This site on an acyltransferase posed a problem of mixed chemistry. A tryptophan and several isoleucines lay among loops rich in polar backbone groups, with a pair of glutamates to one side, so a binder had to cover greasy surface without stranding hydrogen-bonding groups. The binder was a nanobody (VHH). All structures and binding outcomes here were computer predictions, and none was measured.

Target sequence: MDHEAHGIKPDETRQLGEIGKAIIGKNAWVGNNVTILKNSEIGDNSIVATGSVVTGKFPANFIIGGIPANFIEEV

Starting nanobody: EVQLVESGGGLVQPGGSLRLSCAASGFTSSFNIRAWFRQAPGKEREFVAESFNGGNTFYGASVVGRFTMSRDDSKNTVYLQMNSLRAEDTAVYYCAAVDLGEVRGSYQYWGQGTLVTVSS

The predicted pose of the binder on its target:
């Protein structure tokens, strides 16, 4: 993974690989060293734990994390 | 303004334990992300642990299984229990925070640091 998605608020160490886009919701927080794969969606106000690999589509107002990222708790 | 004050650093023998504290004030919301980072001389700052409001905690690979982060929301304080300490754990330890009631970005607030020395 060479580069990560560039949301307004995410940590600058994230990189997105080549190909499709990822959607990062408004006011989402993305931790350090997160990888967001193509066609992933992170809903508004959601939080991605440091070190996670996100694949898939997640709704608003959740904390997700892990490799691969899964639901952890509601915000 | 959010303020973070670390304490509990010191000199400890290899295999020993130490508990760090980080008292906080000034959050505008009850939702906040708390973390510990560390920086050894000549090295880049390294992620140690982060904790979310529900108590879920994530750890850096170098400390998983040895360090435990916890929260006491009644005191606005987080802790880092460090067990089985090794010489490579020697570093200045920083607590950090994100105030989720404000503009959401990377870790915006940092303490001044507390030195942990593991001496063989």
């Amino acid at each position: 993974m060479d580069h990560e998605a560039h949301g307004i608020k995410p940590d600058e160490t994230r990189q997105l690989g080549e190909i499709g886009k990822a959607i990062i919701g408004k006011n989402a927080w993305v931790g350090n060293n997160v990888t967001i794969l193509k066609n992933s969606e992170i809903g508004d106000n959601s939080i991605v734990a440091t070190g996670s690999v996100v694949t898939g589509k997640f709704p608003a107002n959740f904390i997700i994390g892990g490799i691969p990222a899964n639901f952890i708790e509601e915000v | 303004e959010v303020q973070l004050v670390e304490s509990g650093g010191g000199l400890v023998q290899p295999g020993g334990s130490l508990r760090l504290s980080c008292a906080a004030s000034g959050f505008t919301s009850s939702f906040n992300i708390r973390a510990w980072f560390r920086q050894a001389p000549g090295k880049e700052r390294e992620f140690v642990a982060e904790s979310f409001n529900g108590g879920n905690t994530f750890y850096g690979a170098s400390v998983v299984g040895r360090f435990t982060m916890s929260r006491d929301d009644s005191k606005n304080t987080v802790y880092l229990q460090m067990n089985s300490l090794r010489a490579e754990d020697t570093a200045v330890y920083y607590c950090a925070a994100v105030d989720l009631g404000e503009v959401r970005g990377s870790y915006q607030y940092w303490g001044q640091g507390t030195l942990v020395t593991v001496s063989s």

Residues were numbered sequentially along each chain, without an antibody numbering scheme. All swaps were in the nanobody, and target residues are marked as such. Each design was made from, and compared with, the best one so far, called the parent sequence.

The first design carried F58Q in CDR2, where the phenylalanine had rested against target A49, G65 and I72. The binder bearing it was predicted to stick to the target about as well as the parent sequence, which was kept. Glutamine retained only the contact with target A49, suggesting that the ring's wider reach was dispensable.

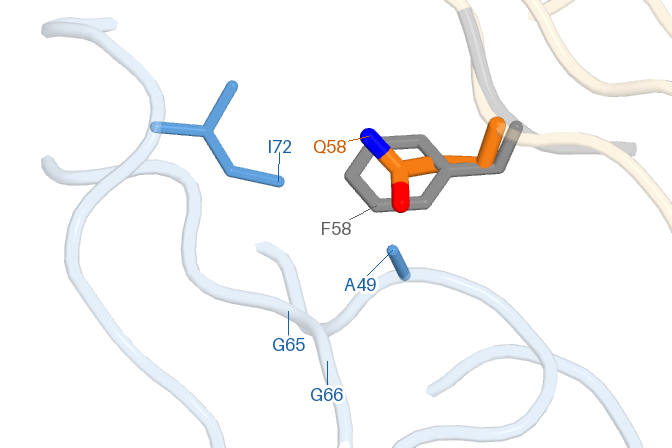
F58Q beside target A49, G65, G66 and I72, with the old side chain in gray, the new one in orange and target residues in blue. Dashes in these pictures mark polar contacts in a single prediction; the description keeps to bonds found in a majority of the models.

N53R/F58Y changed the same ring along with a CDR2 asparagine that had only grazed target E73. This variant was a weaker predicted binder than the parent sequence and was set aside. It had no reliable pose, so contacts could not show whether the long arginine or the added hydroxyl was responsible.

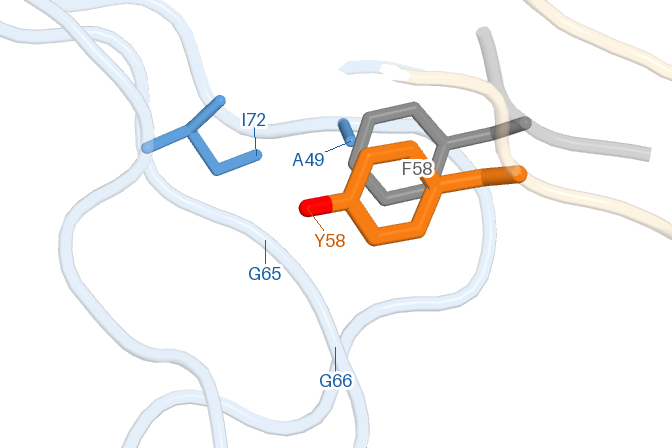
F58Y with target A49, G65, G66 and I72.

G54S/Y107K replaced a CDR2 glycine whose backbone hydrogen-bonded to target E73 and a CDR3 tyrosine that lay against target W29. Predicted binding deteriorated sharply, and the parent sequence stayed. The model could not place the variant with confidence. Losing an aromatic partner for the tryptophan was a plausible cause, though the serine's effect could not be separated.

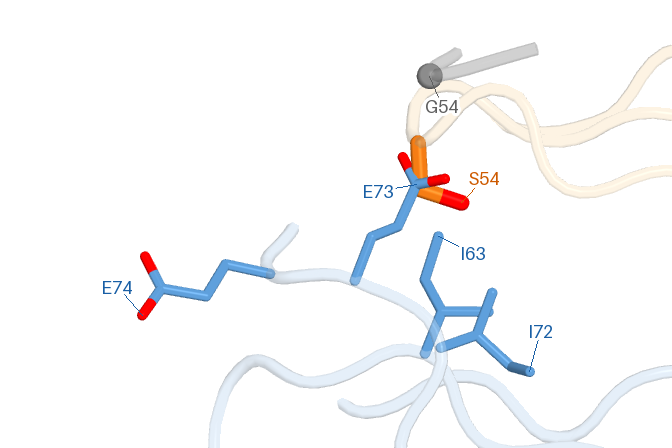
G54S laid onto the parent's pose, near target I63, I72, E73 and E74.

G54Q/R104F altered that glycine again, together with a CDR3 arginine that leaned on target N27. The binder was expected to hold the target about as well as the parent sequence, and neither swap was adopted. Q54 preserved the backbone hydrogen bond to target E73 and also packed against that residue, while F104 found no lasting partner. Position 54 evidently had room for a side chain.

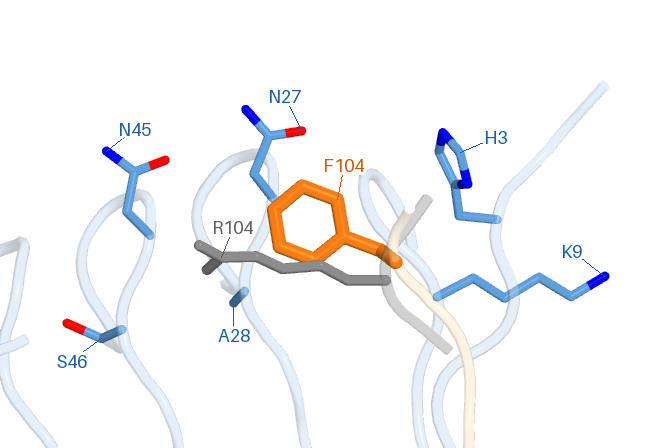
R104F among target H3, K9, N27, A28, N45 and S46.

R34M/F58N/S106G touched all three CDRs. R34 had made no stable contact, F58 had covered target A49, G65 and I72, and S106 had brushed target K9 and W29. The variant was a stronger predicted binder and became the parent sequence. N58 kept target A49 and hydrogen-bonded to the backbone of target T50. The backbone of G106 bonded to target W29 and to the main chain of target V30, perhaps because glycine let the loop approach more closely. M34 stayed off the target, while F31 lost its contact with target V75 and L100 with target I47. The new hydrogen bonds probably outweighed the lost packing, but no single swap could be credited.

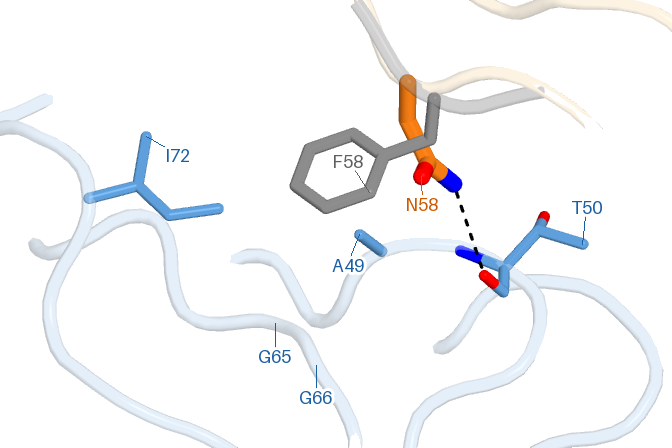
F58N with target A49, T50, G65, G66 and I72.

In E50V/F52I/Y107E, the CDR2 glutamate had packed against target T50 and hydrogen-bonded to both its side chain and its backbone. F52 had covered target I47, A49 and I63, and Y107 had met target W29. Modelled binding fell steeply, so the swaps were dropped. No dependable pose emerged. A polar anchor and two rings had gone at once, and any of those losses might have mattered.

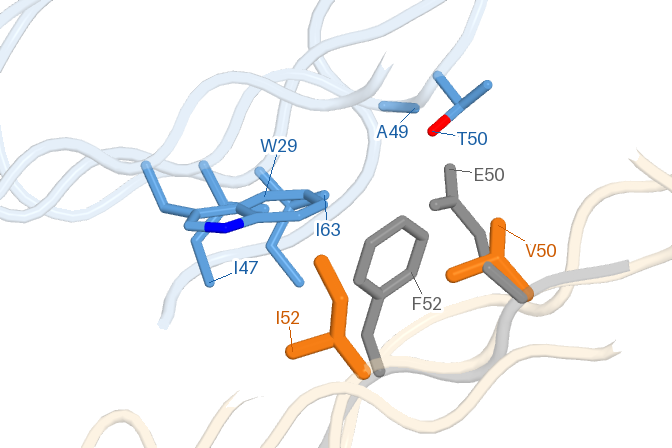
E50V and F52I overlaid on the parent's pose, with target W29, I47, A49, T50 and I63.

G54E/G55D/N58L lay entirely in CDR2. By now G54 only skimmed target E73, G55 had no regular partner, and N58 touched target A49 and bonded to the backbone of target T50. This binder was predicted to stick less well than the parent sequence and was not kept. Neither new acid engaged the target, and L58 traded the asparagine's contacts for packing on target I72. N56 lost its packing on that isoleucine, while Y107 gained target N32. Likely costs were the missing hydrogen bond and negative charge placed near target E73 and E74.

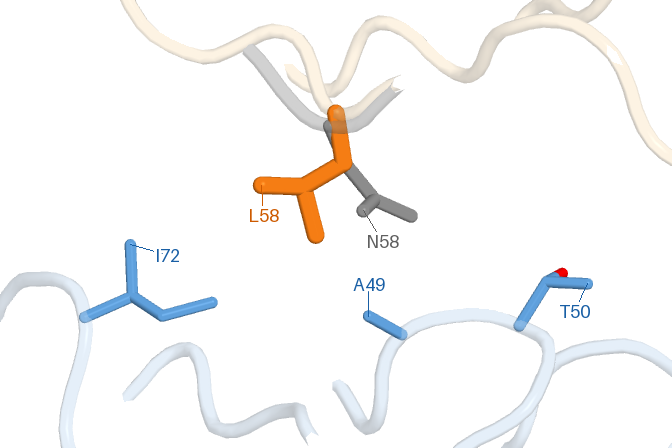
N58L next to target A49, T50 and I72.

E50N/Y107W put a shorter, neutral side chain in place of the glutamate bonded to target T50, and a larger ring in place of the tyrosine on target W29. The variant was a far weaker predicted binder, leaving the parent sequence unchanged. Its pose was uncertain. Asparagine may have fallen short of the threonine, or tryptophan may have fitted poorly.

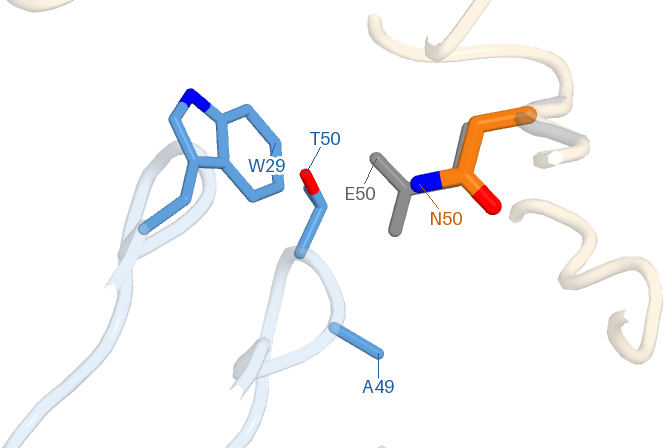
E50N placed on the parent's pose, beside target W29, A49 and T50.

I33Y changed a CDR1 isoleucine that nestled against target W29 and I47. Predicted binding deteriorated greatly, and isoleucine was retained. There was no trustworthy pose, but this lone swap tied the loss to position 33. The space probably suited a compact hydrophobic side chain better than a long ring with a polar tip.

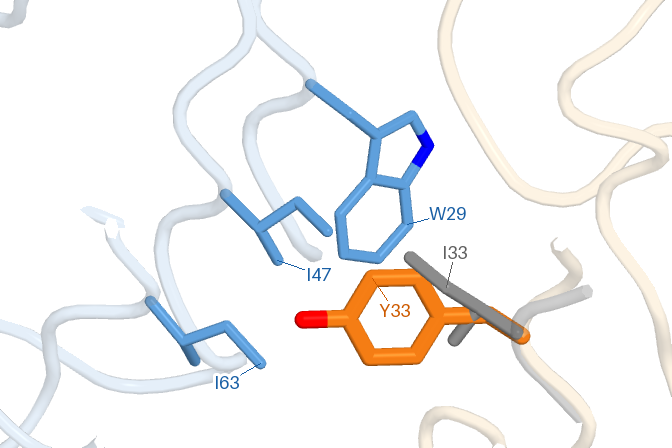
I33Y superimposed on the parent's pose, with target W29, I47 and I63.

G105S added a small side chain in CDR3, where glycine had made only glancing contact with target W29 and V30. The binder bearing it was predicted to stick better and became the parent sequence. Serine packed against target V30, L100 regained target I47, and R104 gained a hydrogen bond to the backbone of target A28. The benefit belonged to this one swap, which seemed to settle the surrounding loop as well as add a contact.

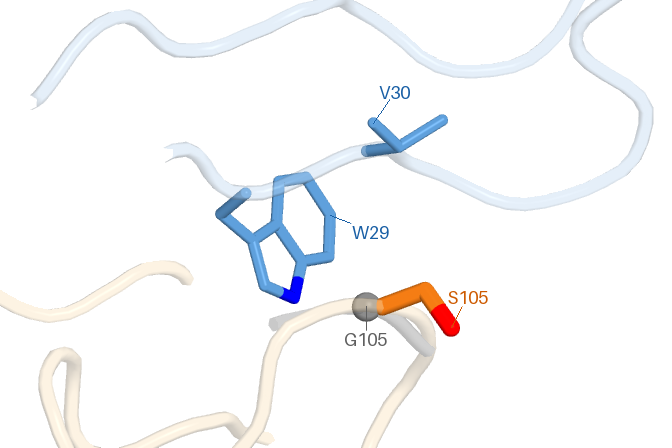
G105S beside target W29 and V30.

N56Y/N58F exchanged two CDR2 asparagines for aromatics. N56 had packed on target I72 and hydrogen-bonded to target E73, while N58 had touched target A49 and bonded to the backbone of target T50. The variant was a much weaker predicted binder than the parent sequence and was discarded. Y56 kept target I72 and F58 recovered target A49, G65 and I72, but the hydrogen bonds at both positions vanished. In CDR3, L100 left target I47 and R104 lost its bonds to the backbone of target G25 and A28. The added packing apparently could not offset disruption that reached another loop.

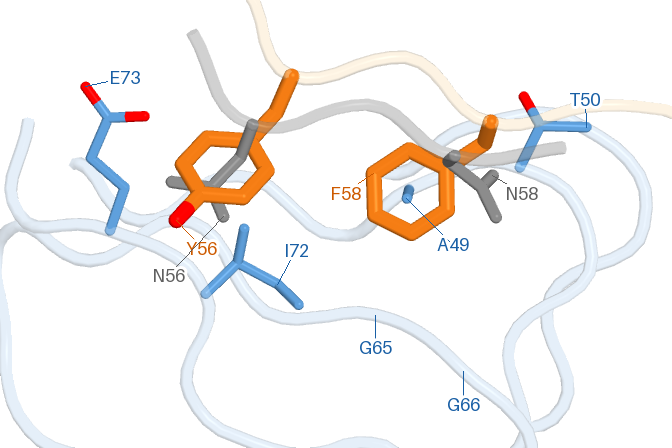
N56Y and N58F with target A49, T50, G65, G66, I72 and E73.

F31N/G54R replaced a CDR1 phenylalanine, by then resting on target I47, and the glycine at the fringe of target E73. Predicted binding improved, and the pair entered the parent sequence. N31 made no persistent contact. R54 lay along target E73 and hydrogen-bonded to the backbone of target E74 and V75, and N56 gained packing on target E73. A long, positive side chain suited this acidic end of the chain and was the likelier source of the gain, although neither swap was tried alone.

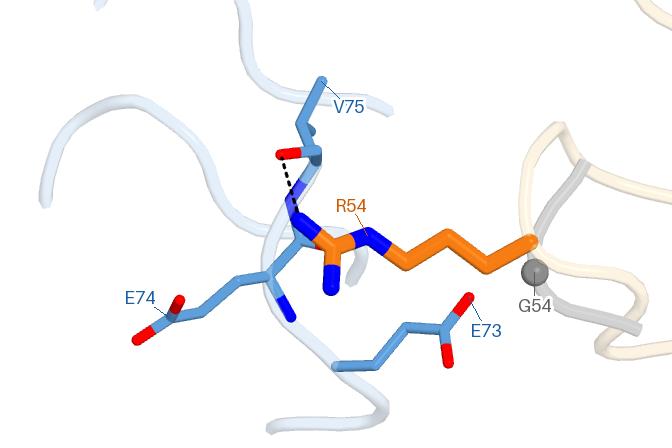
G54R alongside target E73, E74 and V75.

R104K/Y107Q came next. R104 now hydrogen-bonded to the backbone of target I24, G25 and A28, and its own main chain paired with that of target V30. Y107 still lay on target W29. This binder was expected to stick far less well than the parent sequence and was not taken forward. It yielded no convincing pose. Lysine kept the charge but lacked arginine's spread of hydrogen-bond donors, and glutamine offered no ring. Either could have mattered, though R104 had been replaceable earlier, before this network formed.

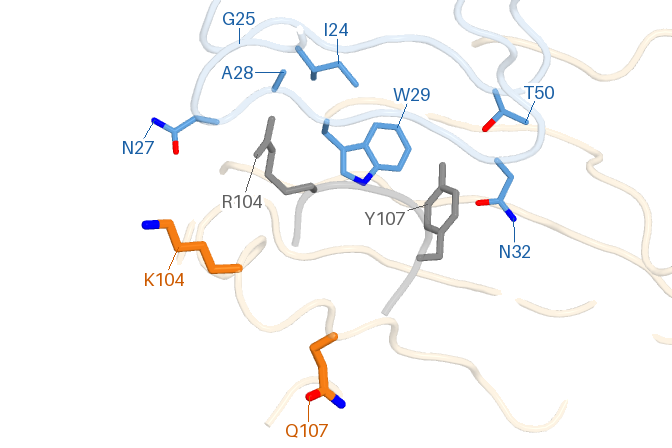
R104K and Y107Q laid onto the parent's pose, with target I24, G25, N27, A28, W29, N32 and T50.

R54K altered the arginine that ran along target E73 and bonded to the backbone of target E74 and V75. The variant was essentially no different from the parent sequence in predicted binding, and arginine stayed. Lysine kept only the bond to target E74, which suggested that length and positive charge counted for more here than the exact contacts.

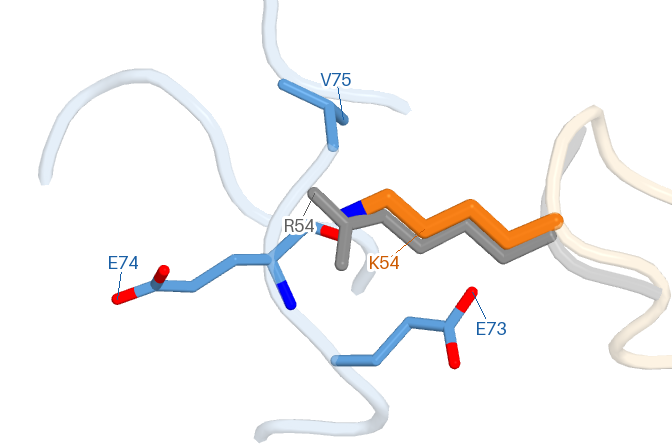
R54K near target E73, E74 and V75.

G106F/Y107W enlarged neighboring CDR3 residues, the glycine whose backbone bonded to target W29 and V30 and the tyrosine against target W29. Computed binding dropped heavily, and both swaps were left behind. The model settled on no clear pose. A phenyl ring could have blocked the close approach of the two backbones, but Y107W had also appeared in an earlier large loss.

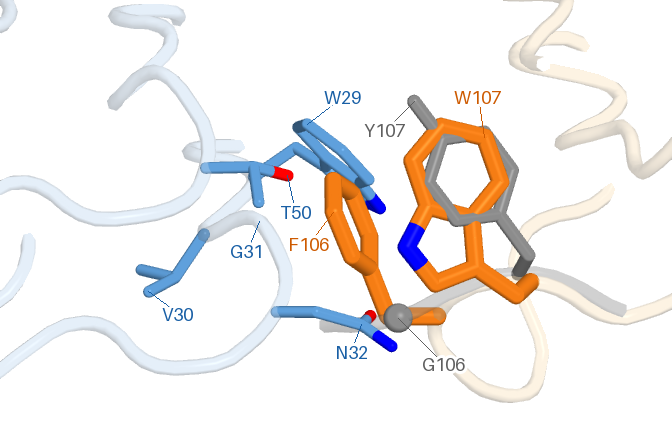
G106F and Y107W overlaid on the parent's pose, with target W29, V30, G31, N32 and T50.

E50T/S105T put threonine in place of the glutamate anchored to target T50 and the serine touching target V30. The binder was predicted to stick much more poorly, so the parent sequence stood. With no credible pose, the cause remained an inference. Threonine at binder position 50 was uncharged and probably too short to reproduce the glutamate's hydrogen bonds.

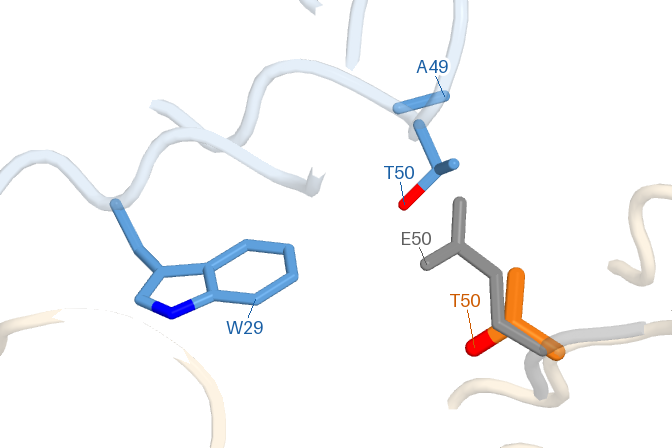
E50T placed on the parent's pose, near target W29, A49 and T50.

I33D/F52Y/Y107E changed the isoleucine on target W29 and I47, the phenylalanine on target I47, A49 and I63, and the tyrosine on target W29. The variant was a far weaker predicted binder than the parent sequence and was dropped. It could not be positioned reliably. Bringing two carboxylates and a hydroxyl to largely hydrophobic surface was probably costly, though the blame could not be divided.

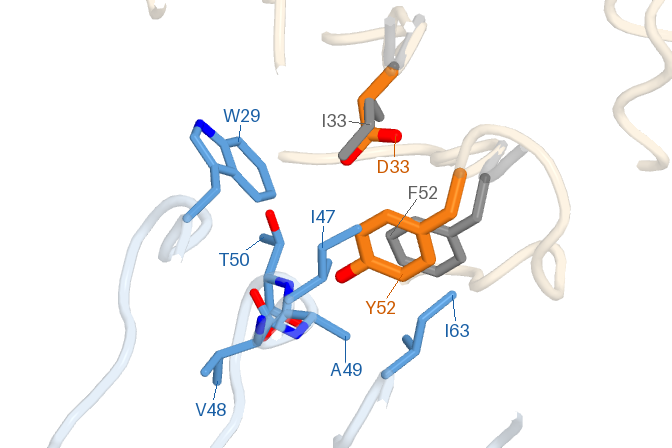
I33D and F52Y superimposed on the parent's pose, with target W29, I47, V48, A49, T50 and I63.

N56Y/S105T replaced the asparagine lying against target I72 and E73 and the serine on target V30. Predicted binding held roughly steady, and the parent sequence was kept. Y56 touched only target I72, while T105 packed on target V30 and added a hydrogen bond to its backbone. Unless the swaps offset each other, both were tolerated, which pointed to E50T and N58F as the likelier culprits in the earlier pairings.

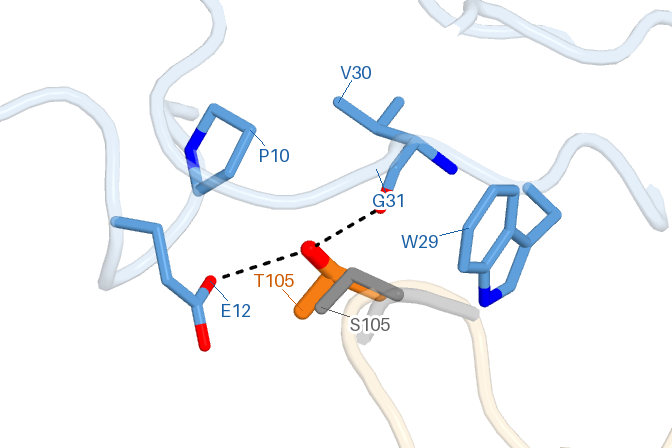
S105T among target P10, E12, W29, V30 and G31.

The best design overall carried F31N/R34M/G54R/F58N/G105S/S106G. It was predicted to bind far better than the starting nanobody, with moderate confidence in the modelled interface.

Final sequence: EVQLVESGGGLVQPGGSLRLSCAASGFTSSNNIMAWFRQAPGKEREFVAESFNRGNTNYGASVVGRFTMSRDDSKNTVYLQMNSLRAEDTAVYYCAAVDLGEVRSGYQYWGQGTLVTVSS

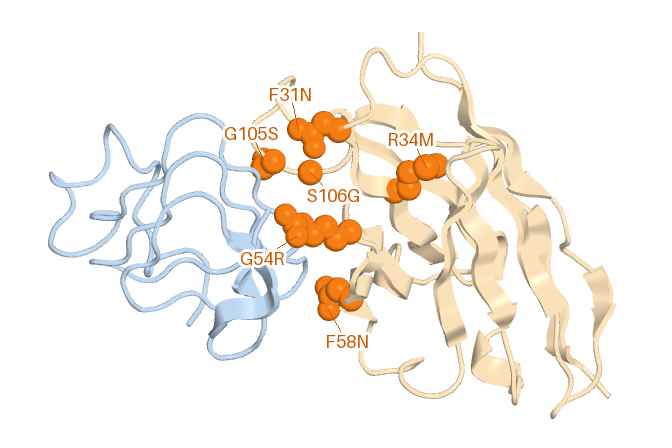
The whole final complex, with the target in pale blue, the binder in pale orange and side chains that differ from the start as orange spheres.

The predictions favored hydrophobic cover for target W29, I47, A49 and I63, supplied by the binder's I33, F52, V98, L100 and Y107. Position 33 appeared to need a compact aliphatic side chain. Every design that replaced Y107 or F52 fared far worse, although always alongside other swaps, and the same held for E50. That glutamate and N58 hydrogen-bonded to target T50, while framework F47 packed on that threonine and F37 on target N32.

Around this core, the predictions favored hydrogen bonds to the target's backbone. That meant arginine at binder position 104, a small hydroxyl-bearing residue at 105, glycine at 106, and arginine or lysine at 54 facing the target's acidic end. Position 56 seemed more forgiving. The changes to avoid, on this computed evidence, were extra bulk at 33 or 106, shortening E50, swapping N58 for a hydrophobic residue, and placing acids at 54 and 55 or against target W29.